Student: How does a binder grip a site where charged arginine, lysine and glutamate side chains sit among small alanines and larger nonpolar groups? The target is an antibiotic biosynthesis monooxygenase family protein from Actinomycetes.

Target sequence: MSYVSITELSFPAGAEAEIEQRFAARKKAVDTAPGFESFELLRPAKDADTYLVITRWRSAEDLHAWLDATAEAHAAKAQAAKESGSGMAVTPREYEPVEL

Starting 94-residue minibinder: GKKLSEKEIFELAKKKFPEEFKGVDVKKLDLNDEKDLKKFIKIAKKVFKNSKEALKQTNIMEKVANIGPVDEEFDILLIRFMSVLEKALKELLQ

Folding the sequences together gives this model.
């Protein structure tokens, strides 16, 4: 069972097409991360108003190694996004699947 | 509204400021590529030197231009950057 990261993304209204086009058009650095398994982007539909980025990993340790290795770069860009007035909000959460 | 694509913004800017784009193939300019992004940042500093908000966004993009990986934060920064430049460019053309 894969370890799951779910990141809630809130974008300014009207940026939806541009965000989705960028996700579709570019390679993701995470694609080559050890233990990385999958990436999904979910668009809000009924009763939802944020996007979800879902990544699945062989283990929590693999996800945390990726997060540790990229933490400084992410923090610098997150601070820049605040300075730019972009209006993006990012909320990461982690989950273990329950075997049923 | 009448939102311009990145390529349309490059073409319009080159048309009005051809000397600043000399030797630059705007049809192949890819802002996801660090070298292309840095090249465009140098151009943007010259083209938008009298636009306070455009220079602000250009300087912010310069701070992150060599920071990997290309991710969601970069996407949002780039979209904001290009939106501000589009507005500034349209004001210069009035």
């Amino acid at each position: 069972m894969s370890y799951v990261s779910i990141t809630e993304l809130s974008f300014p209204a009207g940026a939806e097409a541009e965000i989705e086009q960028r996700f579709a058009a570019r390679k993701k650095a995470v694609d080559t991360a050890p233990g990385f398994e999958s990436f999904e982007l979910l668009r809000p539909a009924k009763d939802a108003d944020t996007y979800l980025v879902i990544t699945r990993w062989r283990s929590a340790e693999d996800l945390h190694a990726w997060l540790d290795a990229t933490a400084e770069a992410h923090a610098a860009k997150a601070q820049a996004a605040k300075e730019s007035g972009s209006g993006m909000a990012v909320t990461p959460r982690e989950y273990e699947p329950v075997e049923l | 509204g009448k939102k311009l694509s990145e390529k349309e913004i490059f073409e319009l800017a080159k048309k009005k400021f051809p000397e600043e784009f000399k030797g630059v193939d705007v049809k192949k300019l890819d802002l996801n590529d660090e070298k292309d992004l840095k090249k465009f940042i140098k151009i943007a500093k010259k083209v938008f030197k009298n636009s306070k908000e455009a220079l602000k966004q250009t300087n912010i993009m310069e701070k992150v231009a060599n920071i990997g990986p290309v991710d969601e934060e970069f996407d949002i920064l780039l979209i904001r950057f290009m939106s501000v430049l589009e507005k500034a460019l349209k004001e210069l053309l009035q």

Tutor: It has to match charge and shape together. Every structure and outcome here is computed, and none comes from a binding measurement. Each variant builds on the baseline, the best design so far.

Student: What happens with binder Lys3 to Arg plus Glu73 to Lys?

Tutor: The pair underperforms in silico. Loop residue 3 keeps its salt bridge to target Glu18 but loses its packing there. On helix 4, Lys73 touches target Lys77 and Ala78, giving up the hydrogen bond to target His74. Neighbouring lysines may repel, though neither edit is isolated.

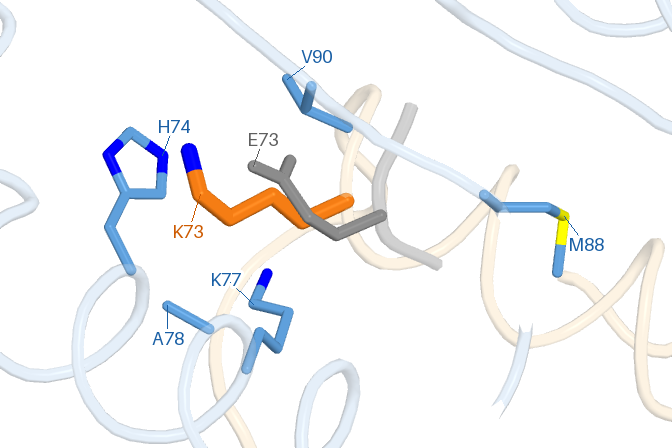
Binder Glu73 to Lys, with the old side chain gray, the new one orange, and target residues including His74, Lys77 and Ala78 blue. Throughout, dashed lines are the polar contacts of just the one model drawn; the text follows the consensus of the predictions, so the two can differ.

Student: And binder Ile67 to Glu?

Tutor: Predicted affinity is about the same, so the baseline stays. This loop residue still rests on target Ala73 and trades target Lys77 for Ala76, suggesting some tolerance here.

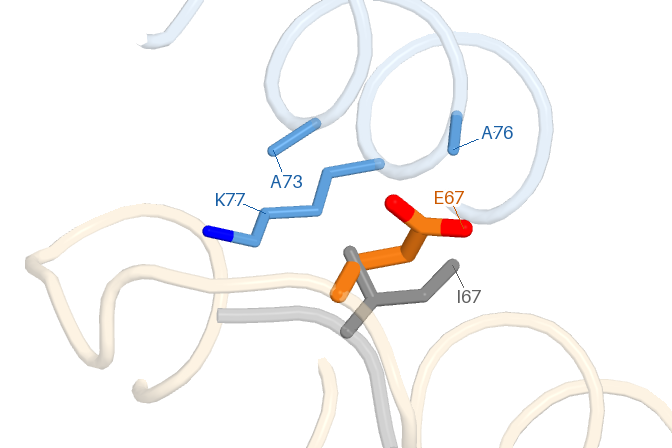
Binder Ile67 to Glu beside target Ala73, Ala76 and Lys77.

Student: What about binder Leu77 to Trp?

Tutor: It is expected to hurt greatly. The helix 4 leucine lies against target Lys77, Ala80 and Ala81, whereas the variant has no reliable bound arrangement. An indole ring is probably too bulky to fit against that target helix.

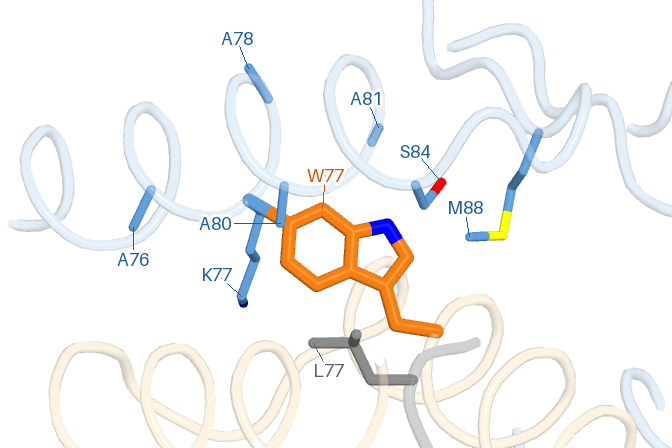
Binder Leu77 to Trp near target Lys77, Ala80 and Ala81.

Student: How does binder Glu72 to Pro fare?

Tutor: Predicted affinity is far lower. Glutamate contacts target Phe23, and with proline the binder cannot be placed confidently. Losing that packing or constraining the start of helix 4 could be responsible.

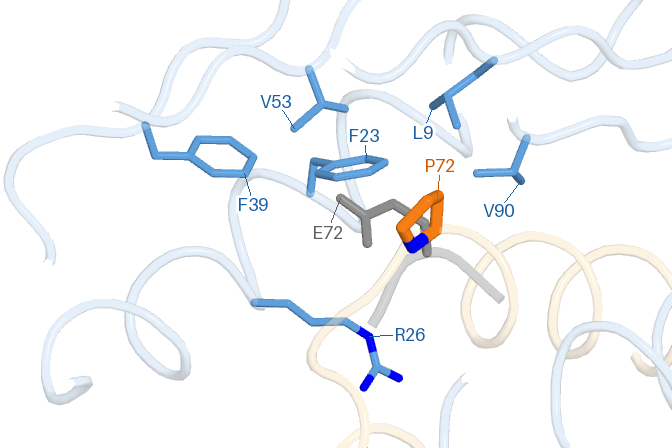
Binder Glu72 to Pro with target Leu9, Phe23 and Arg26.

Student: What does binder Asp71 to Glu do?

Tutor: It underperforms in silico. The loop aspartate hydrogen-bonds to target His74 and forms a salt bridge with target Lys77, while glutamate only grazes target Arg26 and Ala29. The charge is unchanged, so the extra methylene probably misplaces the carboxylate.

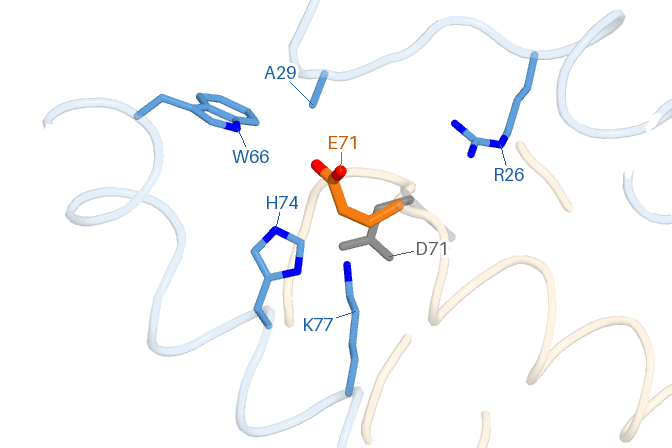
Binder Asp71 to Glu among target Arg26, Ala29, His74 and Lys77.

Student: And binder Phe74 to Glu?

Tutor: It makes little predicted difference and is not kept. The helix 4 phenylalanine only brushes target Arg22 and Lys77. Glutamate gains a salt bridge to that lysine, but binder Asp71 stops packing against it, perhaps offsetting the gain.

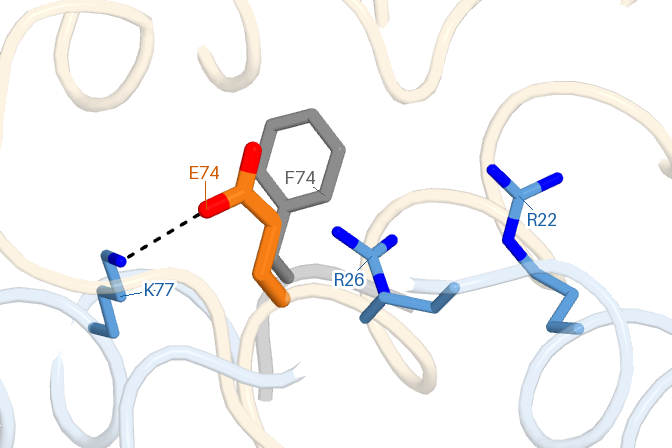
Binder Phe74 to Glu with target Arg22, Arg26 and Lys77.

Student: What about binder Val64 to Met with Leu77 to Asp?

Tutor: Together they are expected to hurt severely. Valine, on helix 3, and leucine both pack against target Lys77; the variant yields no trustworthy complex. Burying a carboxylate against target Ala80 and Ala81 may be costly, but the methionine could also contribute.

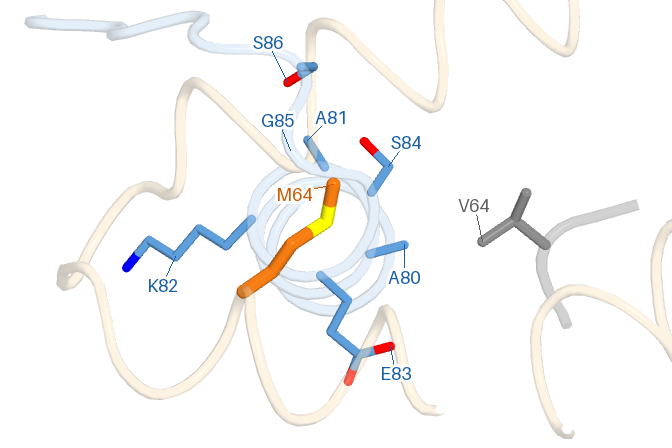
Binder Val64 to Met, overlaid on the baseline pose, near target Ala80, Glu83 and Ser84.

Student: And binder Leu78 to Gly?

Tutor: This underperforms badly in silico. Leucine leans on target Arg22, and without it the binding mode is uncertain. Glycine removes that packing surface and may also loosen helix 4.

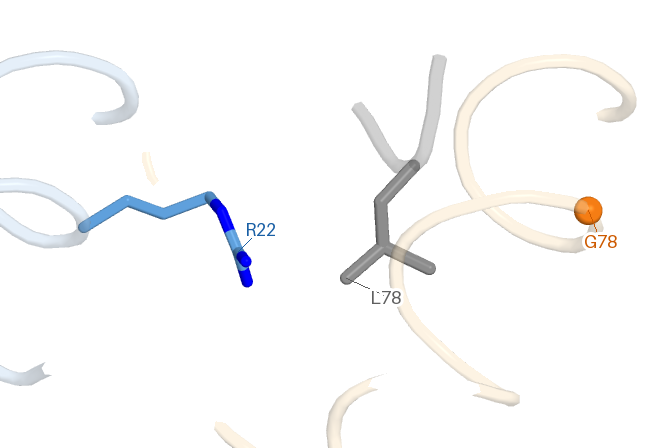
Binder Leu78 to Gly, overlaid on the baseline pose, beside target Arg22.

Student: How does binder Glu72 to Arg compare?

Tutor: Predicted affinity is lower. The side chain leaves target Phe23 for target Thr7 and Val90. Taken with the proline result, this suggests that glutamate's fit against Phe23 is worth keeping.

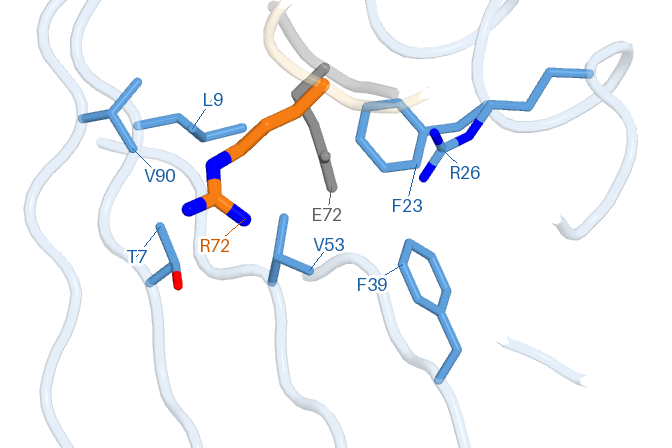
Binder Glu72 to Arg with target Thr7, Phe23 and Val90.

Student: What happens with binder Ile76 to Pro?

Tutor: The prediction hardly moves, and isoleucine stays. Proline retains target Phe11 and Met88 while losing target Ile19. Its nonpolar ring may cover enough of this patch, though the contacts do not explain why helix 4 tolerates it.

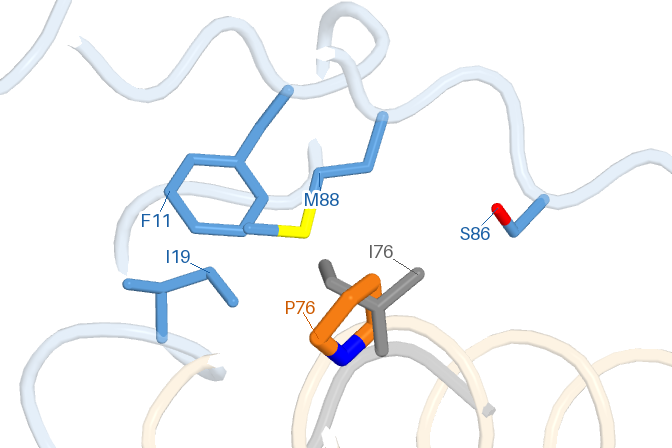
Binder Ile76 to Pro beside target Phe11, Ile19 and Met88.

Student: And binder Leu77 to Ile?

Tutor: This outperforms the baseline in silico and is carried forward. Isoleucine keeps target Ala80 and Ala81 but releases target Lys77. Meanwhile, binder Ile67 gains target Ala76, and binder Ile76 gains target Ser86. Branching closer to the backbone, at the same size, may let the surfaces settle together better.

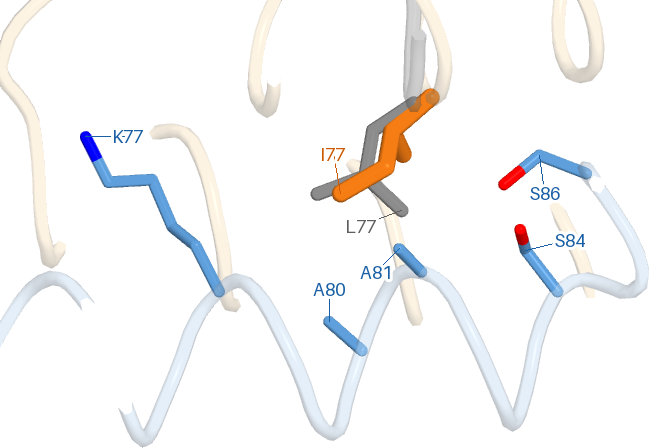
Binder Leu77 to Ile with target Lys77, Ala80 and Ala81.

Student: What about binder Asp75 to Pro?

Tutor: Predicted affinity is much lower. The aspartate forms salt bridges with target Arg22 and Arg26, while the variant finds no dependable placement. Proline removes that charge and may distort helix 4.

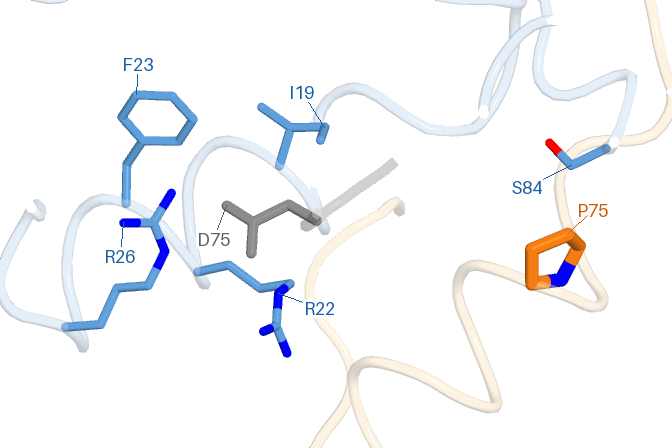
Binder Asp75 to Pro, overlaid on the baseline pose, near target Arg22 and Arg26.

Student: How do binder Val70 to Ala and Glu73 to His fare together?

Tutor: They are expected to help, and both join the baseline. Ala70 loses valine's packing on target Arg26 but keeps the loop's backbone hydrogen bond to it. His73 gives up the hydrogen bond to target His74, still packs against target His74, Lys77 and Met88, and adds Ala78. A ring may suit that recess, but neither edit can be credited alone.

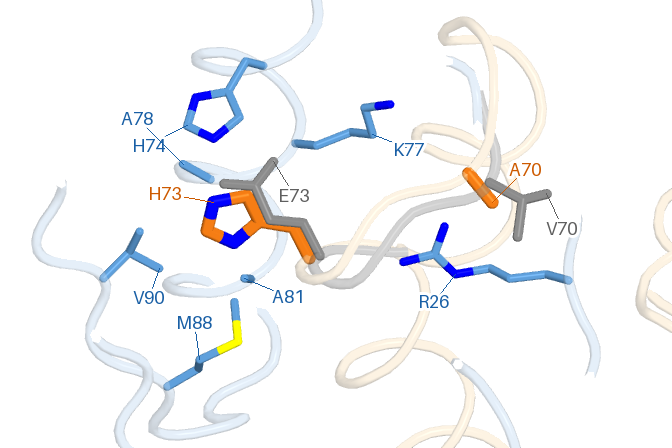
Binder Glu73 to His and Val70 to Ala with target Arg26, His74, Ala78 and Met88.

Student: And binder Asp75 to Met?

Tutor: It underperforms in silico. Methionine still lies along target Arg22 and Arg26 and reaches target Phe23, but both salt bridges disappear, as does binder Asn32's hydrogen bond to Arg22. Extra packing apparently cannot replace the charge pairing.

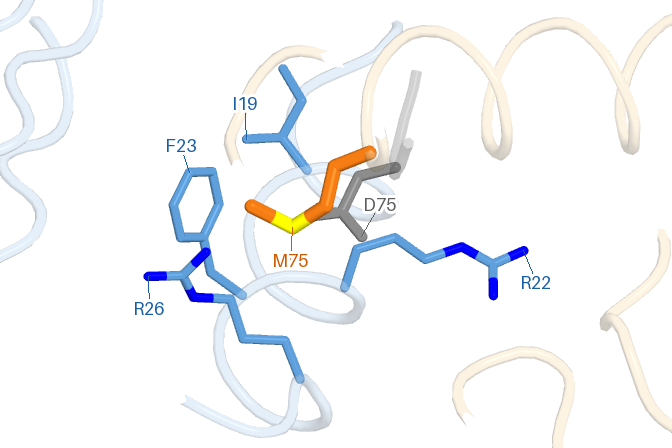
Binder Asp75 to Met beside target Arg22, Phe23 and Arg26.

Student: What about binder Lys63 to Leu with Ile77 to Tyr?

Tutor: Predicted affinity falls sharply. In the baseline, Lys63 on helix 3 pairs with target Glu83, and Ile77 sits on target Ala80 and Ala81. The variant's contacts cannot be assigned reliably. Crowding by tyrosine would echo the tryptophan result, but removing the salt bridge may matter too.

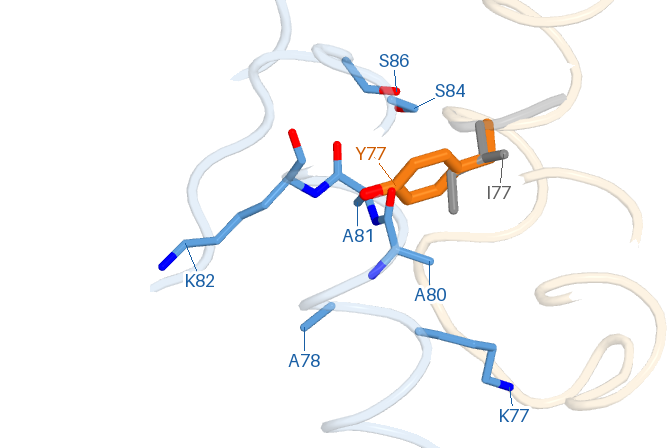
Binder Ile77 to Tyr, overlaid on the baseline pose, near target Ala80 and Ala81.

Student: And binder Pro69 to Gln with Asp71 to Val?

Tutor: The pair is expected to hurt greatly. Pro69 touches target Ala29 and makes a backbone hydrogen bond to target Lys77, which is also Asp71's salt-bridge partner. No convincing complex emerges for the variant. A looser loop, the missing charge or both could explain it.

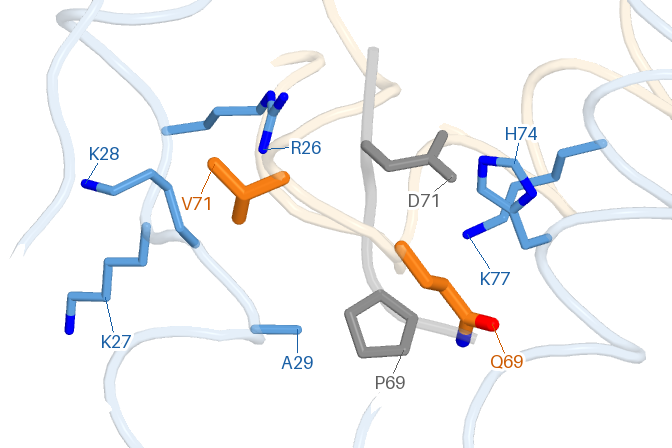
Binder Pro69 to Gln and Asp71 to Val, overlaid on the baseline pose, near target Ala29 and Lys77.

Student: Which design comes out best overall?

Tutor: The one carrying Val70 to Ala, Glu73 to His and Leu77 to Ile. It far outperforms the start in silico, with a confidently predicted interface.

Final sequence: GKKLSEKEIFELAKKKFPEEFKGVDVKKLDLNDEKDLKKFIKIAKKVFKNSKEALKQTNIMEKVANIGPADEHFDIILIRFMSVLEKALKELLQ

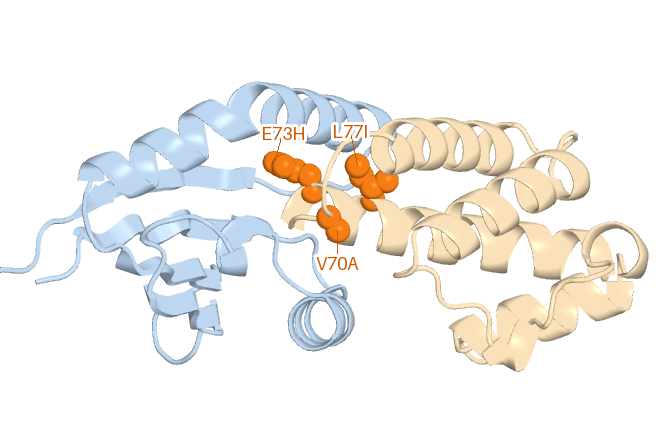
The whole final complex, with the target pale blue, the binder pale orange and side chains that differ from the start as orange spheres.

Student: So what does this target want from a binder?

Tutor: The predictions favor an interface carried by helix 4 and the preceding loop. Short acidic side chains meet the target's positive charges: binder Asp75 pairs with target Arg22 and Arg26, and binder Asp71 with target Lys77. Binder Glu72 is preferred against target Phe23, and binder Leu78 against target Arg22. Binder position 77 wants a moderate aliphatic side chain over target Ala80 and Ala81, with isoleucine the best tried. Binder Ala70 and His73 are favored as a pair, while helix 3 adds contacts around target Glu83 and Ser84.

On the binder, the predictions argue against large aromatics at 77, proline at 72 or 75, glycine at 78, lengthening Asp71, reversing the charge at 72 and neutralizing Asp75. Positions 67, 74 and 76 each tolerate the one substitution tried, without a predicted gain.